The target is shikimate kinase from Ktedonosporobacter rubrisoli: MKVILFGLSGSGKSTVGTLLKKRYEFPVLEADDDVELRYNGVWPAEEHLIDASFEETNLRVLEMQHVFYITSWLEKDRIREFSARGFQIILLVASLEELLRRRQARDGAYPPALVQRAKKNYRIFRDTIQEPMISPLFALTLDMLKTSPEQAVQRILDLLQSPE

The starting binder is a nanobody, numbered sequentially along its chain: QVQLQESGGGLVQAGGSLRLSCAASGTLSRKTINGWYRQAPGKEREFVAAILSDGSTEYADSVKGRFTISRDNAKNTVYLQMNSLKPEDTAVYYCAVYVPTTRFDVRFTYWGQGTQVTVSS

Here is the predicted structure of the unmutated complex.
């Protein structure tokens, strides 16, 4: 099975991934963890090195046969390529207000610059997933305002048990 | 993995100055964002100041011109210089470290234990 959980920070994707890994023993790979390991927890200052590292993870995952890949960020061309390689891409969405509420409940209040960055990232994500050439490529879209992590896992398992 | 230790709080008369320090132990990315927050009794925690990865700074309107945030990367320490203190500045002050990822998503946030600042009239 080749599955991607695609959603922004605060969507619940890591909680869903933990349930899949721990309760059902699926092979889960989180992009942030993979990149962080390559840098031994000390991220480079330059954004293009970070971006190249996430893309390196994407390219490695493209060749995998059995993985649940968890990521907050995919470019349009990479979404198309994962879909063409037979990955089932599951989209986890929530409103900007709820994503920010969840992140700040976890982290504490953000400084204004981080709030503005979250807003910008949300708009980029929304525009990407709504593109006519992209939106049909998602095998499942889960509204995480209305779907608990446990319910999300069940919806994912039902998808994977789809016949034939 | 990262522990933050605030110091420099205490009792001071209105109009006085204090310098708070936040020393980080453990491994930190140089691309961190550092912040100071405060919480008065019975109130929500509020933003005071931040220093971004590029060295630019942000301040709450209530402290602009009186407080200065700075960072010493060699010592892995962030400072808050507080001048012209007012009784309204009385609070527990917390430092925070935000570790951003791609496109400025936050990967981790670390908080200190807090240091009491009391400004008497």
């Amino acid at each position: 099975m080749k599955v991607i959980l695609f959603g922004l920070s605060g969507s619940g994707k890591s909680t869903v991934g933990t349930l899949l890994k721990k309760r059902y023993e699926f092979p889960v790979l989180e992009a942030d963890d993979d990149v962080e390991l390559r840098y031994n927890g000390v991220w480079p200052a330059e954004e293009h090195l970070i971006d190249a590292s996430f893309e390196e993870t994407n390219l490695r995952v493209l060749e995998m046969q059995h993985v649940f890949y968890i990521t907050s960020w995919l470019e349009k061309d990479r979404i198309r390529e994962f879909s063409a390689r037979g990955f089932q891409i599951i989209l986890l969405v929530a409103s900007l207000e709820e994503l920010l509420r969840r992140r700040q409940a976890r982290d504490g209040a953000y400084p204004p610059a981080l709030v503005q960055r979250a807003k910008k990232n949300y708009r980029i994500f929304r525009d990407t997933i709504q593109e006519p050439m992209i939106s049909p490529l998602f095998a499942l879209t889960l509204d995480m305002l209305k779907t608990s992590p446990e319910q999300a896992v069940q919806r994912i398992l039902d998808l994977l048990q789809s016949p034939e | 993995q990262v522990q933050l230790q605030e110091s420099g709080g205490g009792l001071v008369q209105a109009g006085g100055s204090l310098r708070l320090s936040c020393a980080a132990s453990g491994t930190l990315s140089r691309k961190t964002i550092n912040g100071w927050y405060r919480q008065a009794p019975g109130k929500e925690r509020e933003f005071v100041a931040a220093i971004l990865s590029d060295g630019s700074t942000e301040y709450a309107d209530s402290v602009k011109g009186r407080f200065t945030i700075s960072r010493d990367n060699a010592k892995n320490t962030v400072y808050l210089q507080m001048n012209s203190l007012k009784p309204e500045d009385t609070a527990v002050y917390y430092c925070a470290v935000y570790v951003p990822t791609t496109r400025f998503d936050v990967r981790f946030t670390y908080w200190g234990q807090g240091t009491q600042v009391t400004v008497s009239s």

All structures here are computed, and the effect of each change is inferred from them rather than measured.

The first mutant, Val106Asn, alters a CDR3 residue that rests against the target's Tyr110 and Leu114. It is predicted to bind worse than its parent, the starting design. No reliable binding mode emerges, but a polar amide is probably a poor partner for these two hydrophobic side chains.

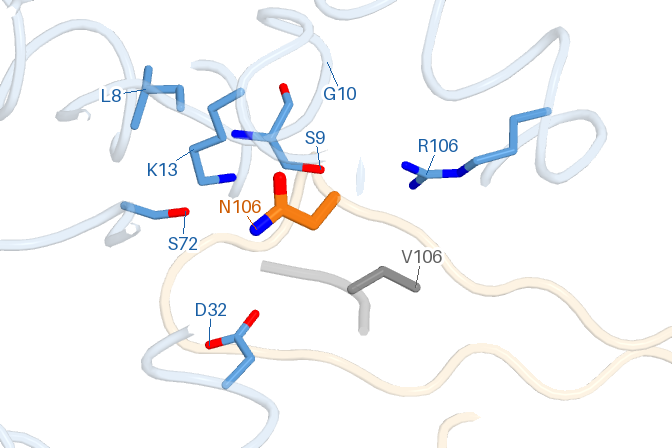
Val106Asn laid onto the parent's pose near the target's Ser9, Lys13 and Asp32, with the old side chain gray, the new one orange and target residues blue. Only one of the repeated predictions is pictured each time, with dashes for its possible hydrogen bonds; some don't hold up in repeat predictions, and the text doesn't count them.

Val106Gly removes the same side chain, which faces the target's Tyr110 and Leu114. Predicted binding again falls, and the binder's placement is uncertain. Glycine offers nothing to pack with and may also loosen the loop.

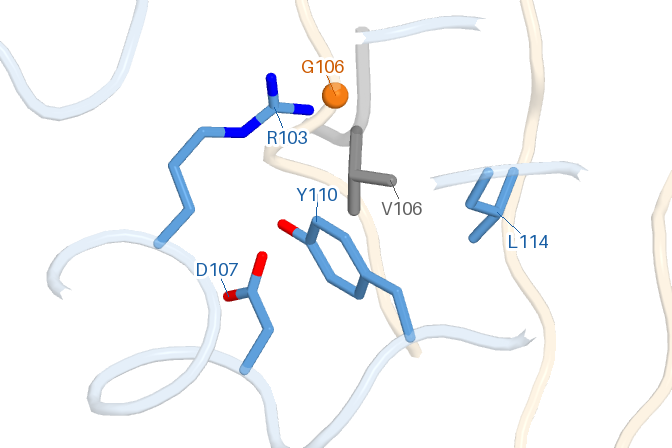
Val106Gly with the target's Tyr110 and Leu114.

Glu58Trp/Thr101Val/Phe108Leu spans two loops. In CDR2, Glu58 lies against the target's Pro112 and Ala113 and hydrogen-bonds to the Ala113 backbone, while in CDR3, Thr101 touches the target's Trp43 and Phe108 its Glu36. The mutant is predicted to bind far worse. With no dependable pose, the loss cannot be assigned to any one change.

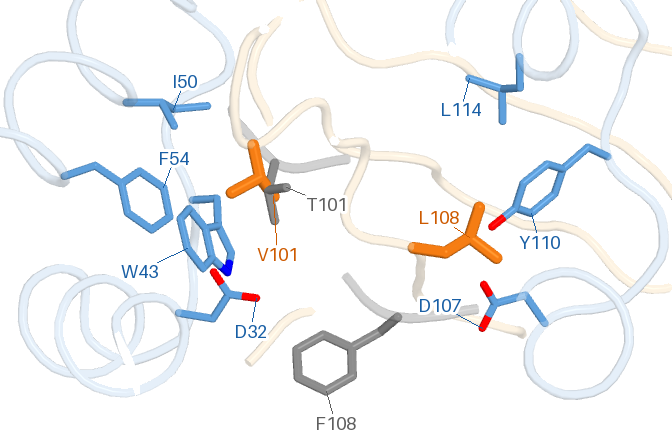
Thr101Val and Phe108Leu with the target's Asp32, Trp43 and Tyr110.

Tyr98Trp/Phe104Tyr/Asp105Leu stays within CDR3. On the target, Tyr98 contacts Tyr110, Pro111 and Leu114 and hydrogen-bonds to the Ala109 backbone, Phe104 leans on Arg117, and Asp105 forms a salt bridge with Arg103. Binding is expected to weaken. The pose is unresolved, so crowding by the larger rings and loss of the charge pair both remain possible causes.

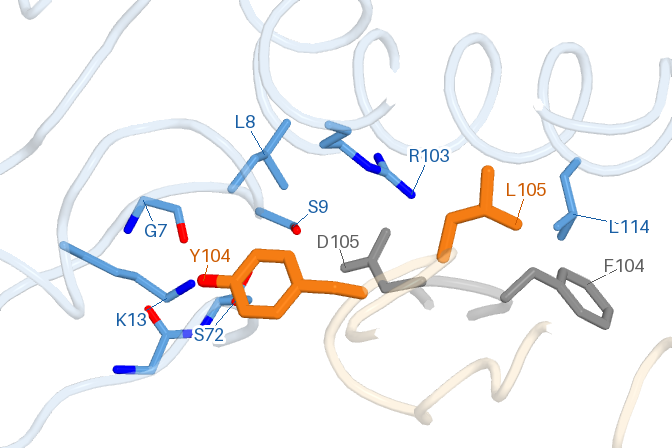
Phe104Tyr and Asp105Leu laid onto the parent's pose near the target's Ser9, Lys13 and Arg103.

Tyr98Phe/Pro100Val/Thr101Ala removes the hydroxyl from the ring at 98, which is hydrogen-bonded to the target's Ala109 backbone. It also replaces Pro100, which has no consistent partner, and shortens Thr101 beside the target's Trp43. This mutant is predicted to bind better and becomes the parent. Phe98 keeps the packing against the target's Tyr110, Pro111 and Leu114, Val100 grazes Leu114, and Ala101 still meets Trp43. The hydrogen bond at 98 thus seems dispensable. Replacing proline may let CDR3 settle more comfortably, although the three contributions cannot be separated.

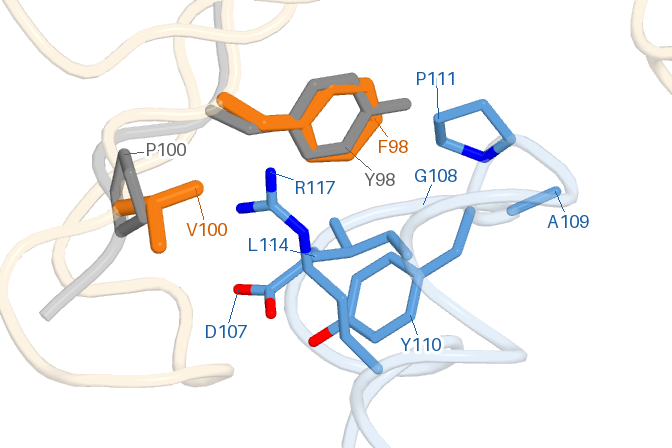
Tyr98Phe and Pro100Val with the target's Ala109, Tyr110, Pro111 and Leu114.

Glu58Tyr changes only the CDR2 residue that packs against the target's Pro112 and Ala113 and bonds to the latter's backbone. The prediction is for worse binding. Tyrosine retains just the packing on Ala113, and the binder's framework Trp111 loses its contacts with the target's Asp107 and Gly108. A carboxylate can accept a hydrogen bond from an exposed backbone amide at the start of a helix, a role the ring apparently cannot fill here.

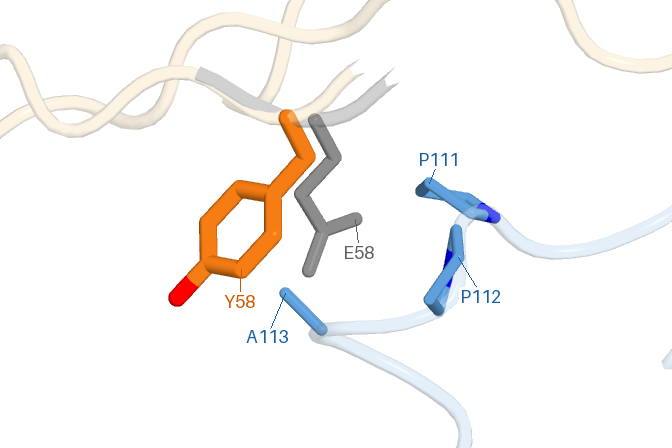
Glu58Tyr with the target's Pro111, Pro112 and Ala113.

Ser29Gly/Glu58Pro/Ala101Ser alters all three CDRs. Ser29 hydrogen-bonds to the backbone of the target's Gly41 and Trp43, Glu58 to that of Ala113, and Ala101 sits against Trp43. Predicted binding drops sharply, and no trustworthy pose is found. Removing two side chains that grip the target's backbone is a plausible, though unisolated, cause.

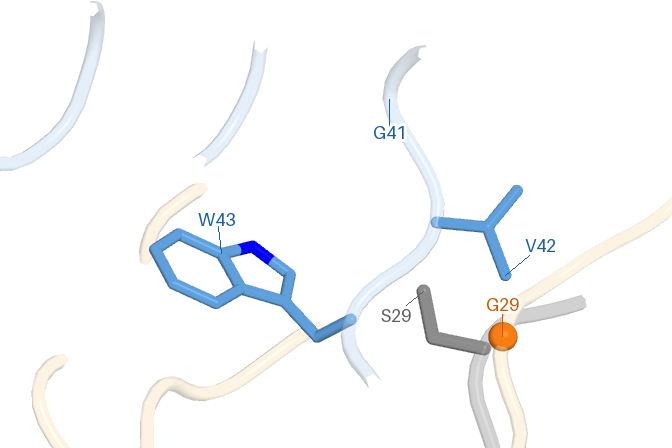
Ser29Gly with the target's Gly41, Val42 and Trp43.

Leu28Phe enlarges a CDR1 residue that only brushes the target's Val42. The mutant is predicted to bind worse. Phenylalanine finds no lasting partner, and so small a difference in contacts does not explain the result.

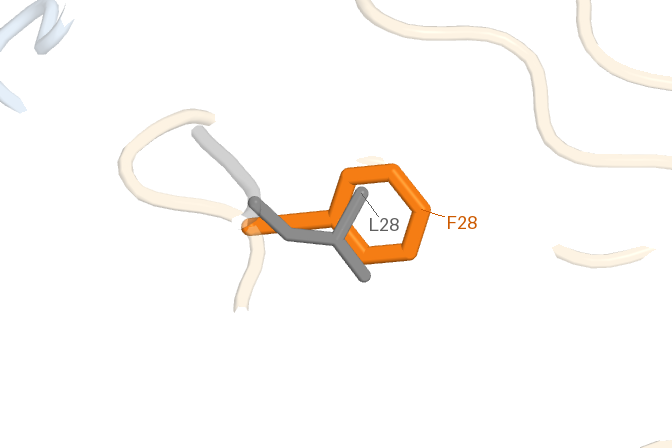
Leu28Phe, with no target residue close enough to be drawn.

Phe104Leu/Arg107Asn/Thr109Ile returns to CDR3. Phe104 lies against the target's Arg117 and Asn121, and its backbone bonds to the target's Arg103. Arg107 pairs with the target's Asp33 and Glu36 and touches Asp32 and Trp43, while Thr109 meets the target's Asp107. Modelled binding is worse. The pose shifts, with Leu104 moving to the target's Trp73 and Asn107 left with only glancing contacts, though Ile109 keeps its partner. New contacts elsewhere accompany lost packing at the binder's Tyr37, Ala101 and Thr102. Giving up the salt bridges to the acidic patch may contribute.

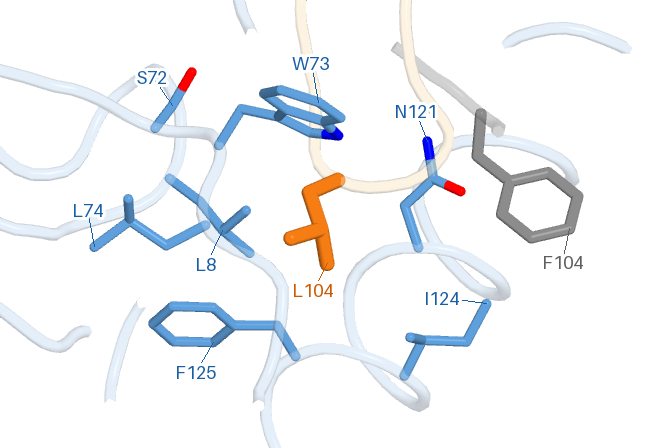
Phe104Leu, with the parent laid onto the new pose, near the target's Trp73, Asn121 and Ile124.

Phe108Arg replaces a ring that rests on the target's Glu36. The mutant is predicted to bind better and is carried forward as the parent. Arg108 forms a salt bridge with Glu36 and packs against the target's Trp43, suggesting that a long cationic side chain suits this acidic and aromatic site better than a neutral ring. The rest of CDR3 adjusts too. Thr102 gains a hydrogen bond to the target's Asp51, while the binder's Arg103 loses its salt bridge to that residue and Phe104 and Val106 give up some packing.

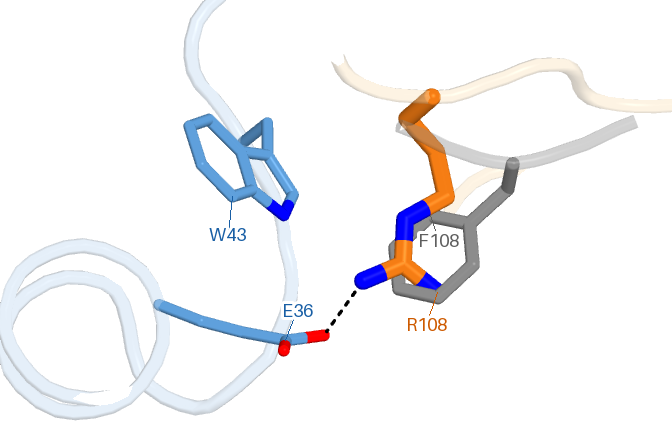
Phe108Arg with the target's Glu36 and Trp43.

In this parent, Phe104 packs against the target's Phe54, Ser72 and Trp73, Val106 against its Tyr110, and Arg107 against Trp43 and Phe54 while pairing with Asp32. Phe104His/Val106Ser/Arg107Ile replaces all three. Predicted binding is essentially unchanged, so the parent is retained. His104 stays on Phe54 and Trp73, Ser106 hydrogen-bonds to Asp32 and Ser72, and Ile107 covers the target's Tyr110 and Leu114. Positions 106 and 107 appear to trade roles, which may explain why a polar residue at 106 is tolerated here.

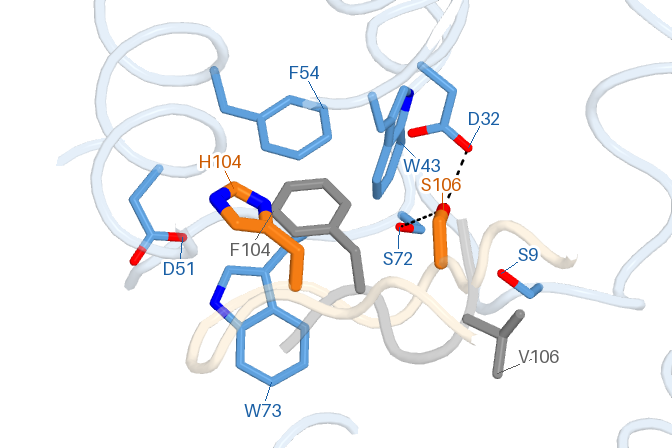
Phe104His and Val106Ser with the target's Asp32, Phe54, Ser72 and Trp73.

Lys31Asp reverses a CDR1 charge in light contact with the target's Ala45 and Glu46. Weaker binding is predicted. Aspartate merely skims Ala45, and a negative charge is probably less welcome than lysine near this acidic part of the target.

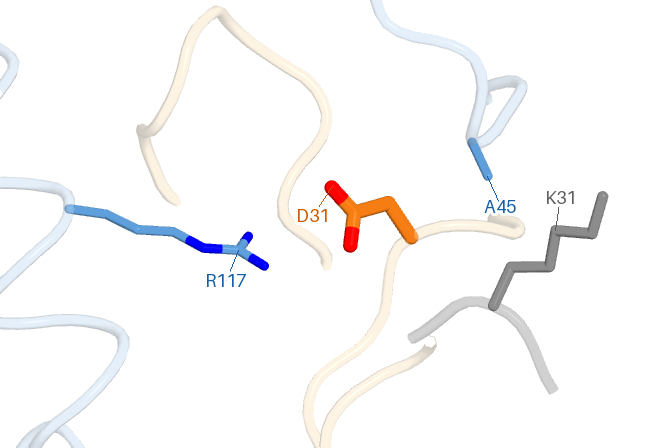
Lys31Asp, with the parent laid onto the new pose, near the target's Ala45 and Arg117.

Phe98Glu/Asp105Ile/Tyr110Arg changes three CDR3 residues. Phe98 packs against the target's Tyr110, Pro111 and Leu114. Asp105 pairs with the target's Arg103, touches Ala118 and bonds to Asn121, and the binder's own Tyr110 just reaches the target's Trp43. The mutant is predicted to bind much worse and cannot be placed reliably. A charge on the hydrophobic patch and a hydrocarbon in place of a salt bridge could each be costly.

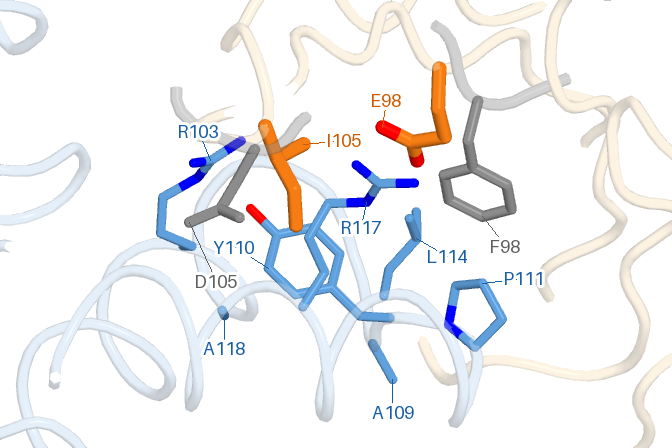
Asp105Ile and Phe98Glu with the target's Arg103, Tyr110, Pro111 and Leu114.

In Val99His/Arg103His/Arg107Ile, the outgoing valine lightly touches the target's Trp43, Pro44 and Ile50. The binder's Arg103 lies on the target's Trp73 and bonds to Asn121, and Arg107 pairs with Asp32 beside Trp43 and Phe54. Computed binding declines. His99 and Ile107 both pack on Trp43 and His103 stays on Trp73, but the arginines' polar links disappear, and new backbone bonds to the target's Arg117 seem not to compensate. Since Ile107 was tolerated alongside Ser106, its effect may depend on another residue engaging Asp32.

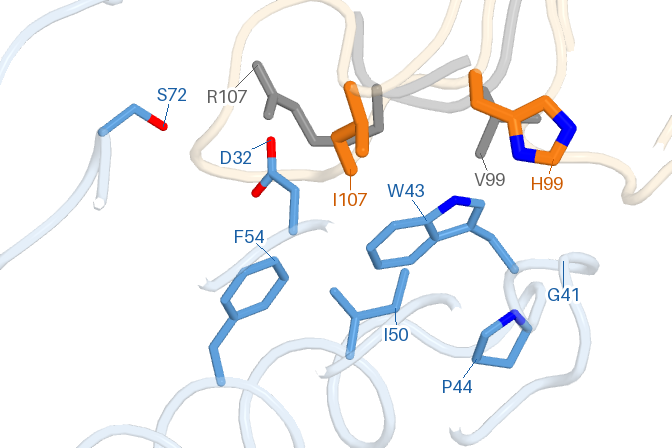
Arg107Ile and Val99His with the target's Asp32, Trp43, Pro44 and Phe54.

Phe98Leu puts an aliphatic side chain in place of the ring spanning the target's Tyr110, Pro111 and Leu114. It is predicted to bind worse. Leucine reaches only Tyr110, and despite small gains elsewhere, the binder's Leu52 leaves the target's Ala113 and Arg107 loses Asp32 and Trp43. Hydrophobicity alone appears insufficient, as the patch seems to need the breadth of a ring.

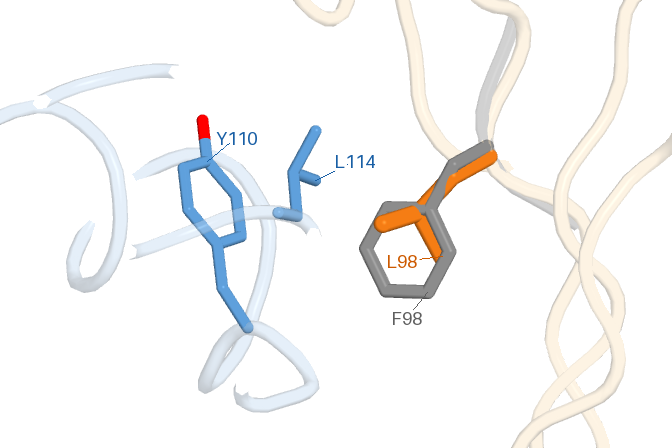
Phe98Leu, with the parent laid onto the new pose, beside the target's Tyr110 and Leu114.

Phe98Leu/Thr102Asp/Arg103Met combines that change with two more. Thr102 hydrogen-bonds to the target's Asp51 and, through its backbone, to Asn121, while the binder's Arg103 contacts Trp73 and Asn121. The predicted loss of binding is large. Leu98 scarcely reaches the target's Leu114, and Met103 keeps Trp73 but not Asn121. Asp102 gains a salt bridge to the target's Arg117 yet sits close to its Glu47 and Asp51, so repulsion probably adds to the cost of Leu98.

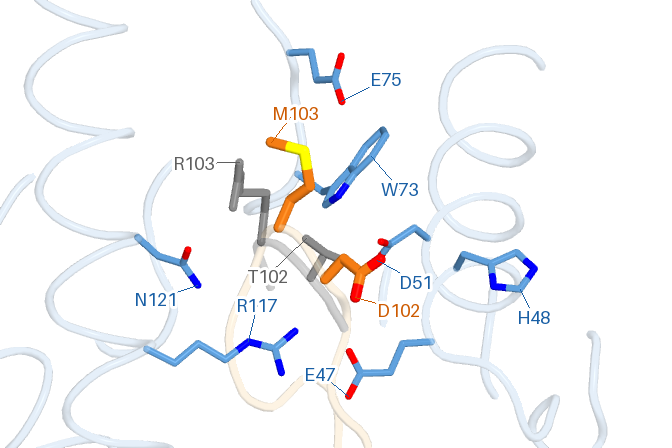
Thr102Asp and Arg103Met with the target's Glu47, Asp51, Trp73, Arg117 and Asn121.

The best design overall is Tyr98Phe/Pro100Val/Thr101Ala/Phe108Arg, which has a confidently modelled interface and is predicted to bind far better than the starting nanobody: QVQLQESGGGLVQAGGSLRLSCAASGTLSRKTINGWYRQAPGKEREFVAAILSDGSTEYADSVKGRFTISRDNAKNTVYLQMNSLKPEDTAVYYCAVFVVATRFDVRRTYWGQGTQVTVSS

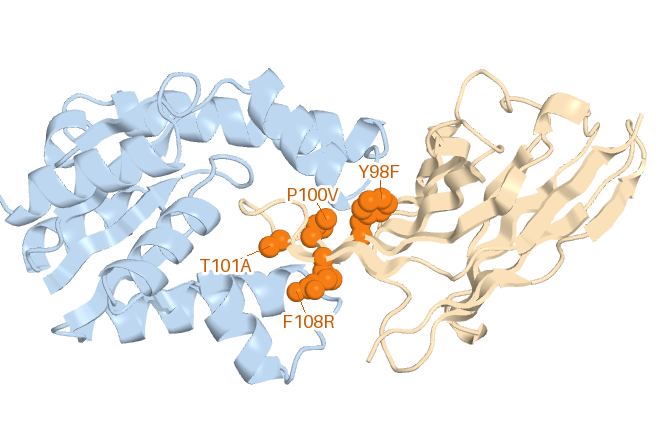
The final complex, with the target pale blue, the binder pale orange and the side chains that differ from the start as orange spheres.

The predictions favor a binder that covers the target's Tyr110, Pro111 and Leu114 with a phenyl ring at position 98, supported by nonpolar residues at 33, 47, 50 and 52 along the same stretch. Glu58 and Tyr37 secure this region through hydrogen bonds to the target's backbone. Position 106 prefers valine to asparagine or glycine, although serine is tolerated when a hydrophobic residue at 107 takes over its packing.

Across the rest of CDR3, the predictions favor complementary charge and aromatic packing. The best design sets arginines at 107 and 108 against the target's Asp32, Glu36 and Trp43, and Asp105 against the target's Arg103. It also has a ring at 104 and an arginine at 103 on the target's Trp73, a neutral hydrogen-bonding residue at 102, and compact nonpolar residues at 100 and 101, though these preferences rest on combined changes. The predictions argue against leucine at 98, replacing Glu58, extra bulk at 28, and negative charge at 31 or, less certainly, at 102, both of which lie near acidic target residues.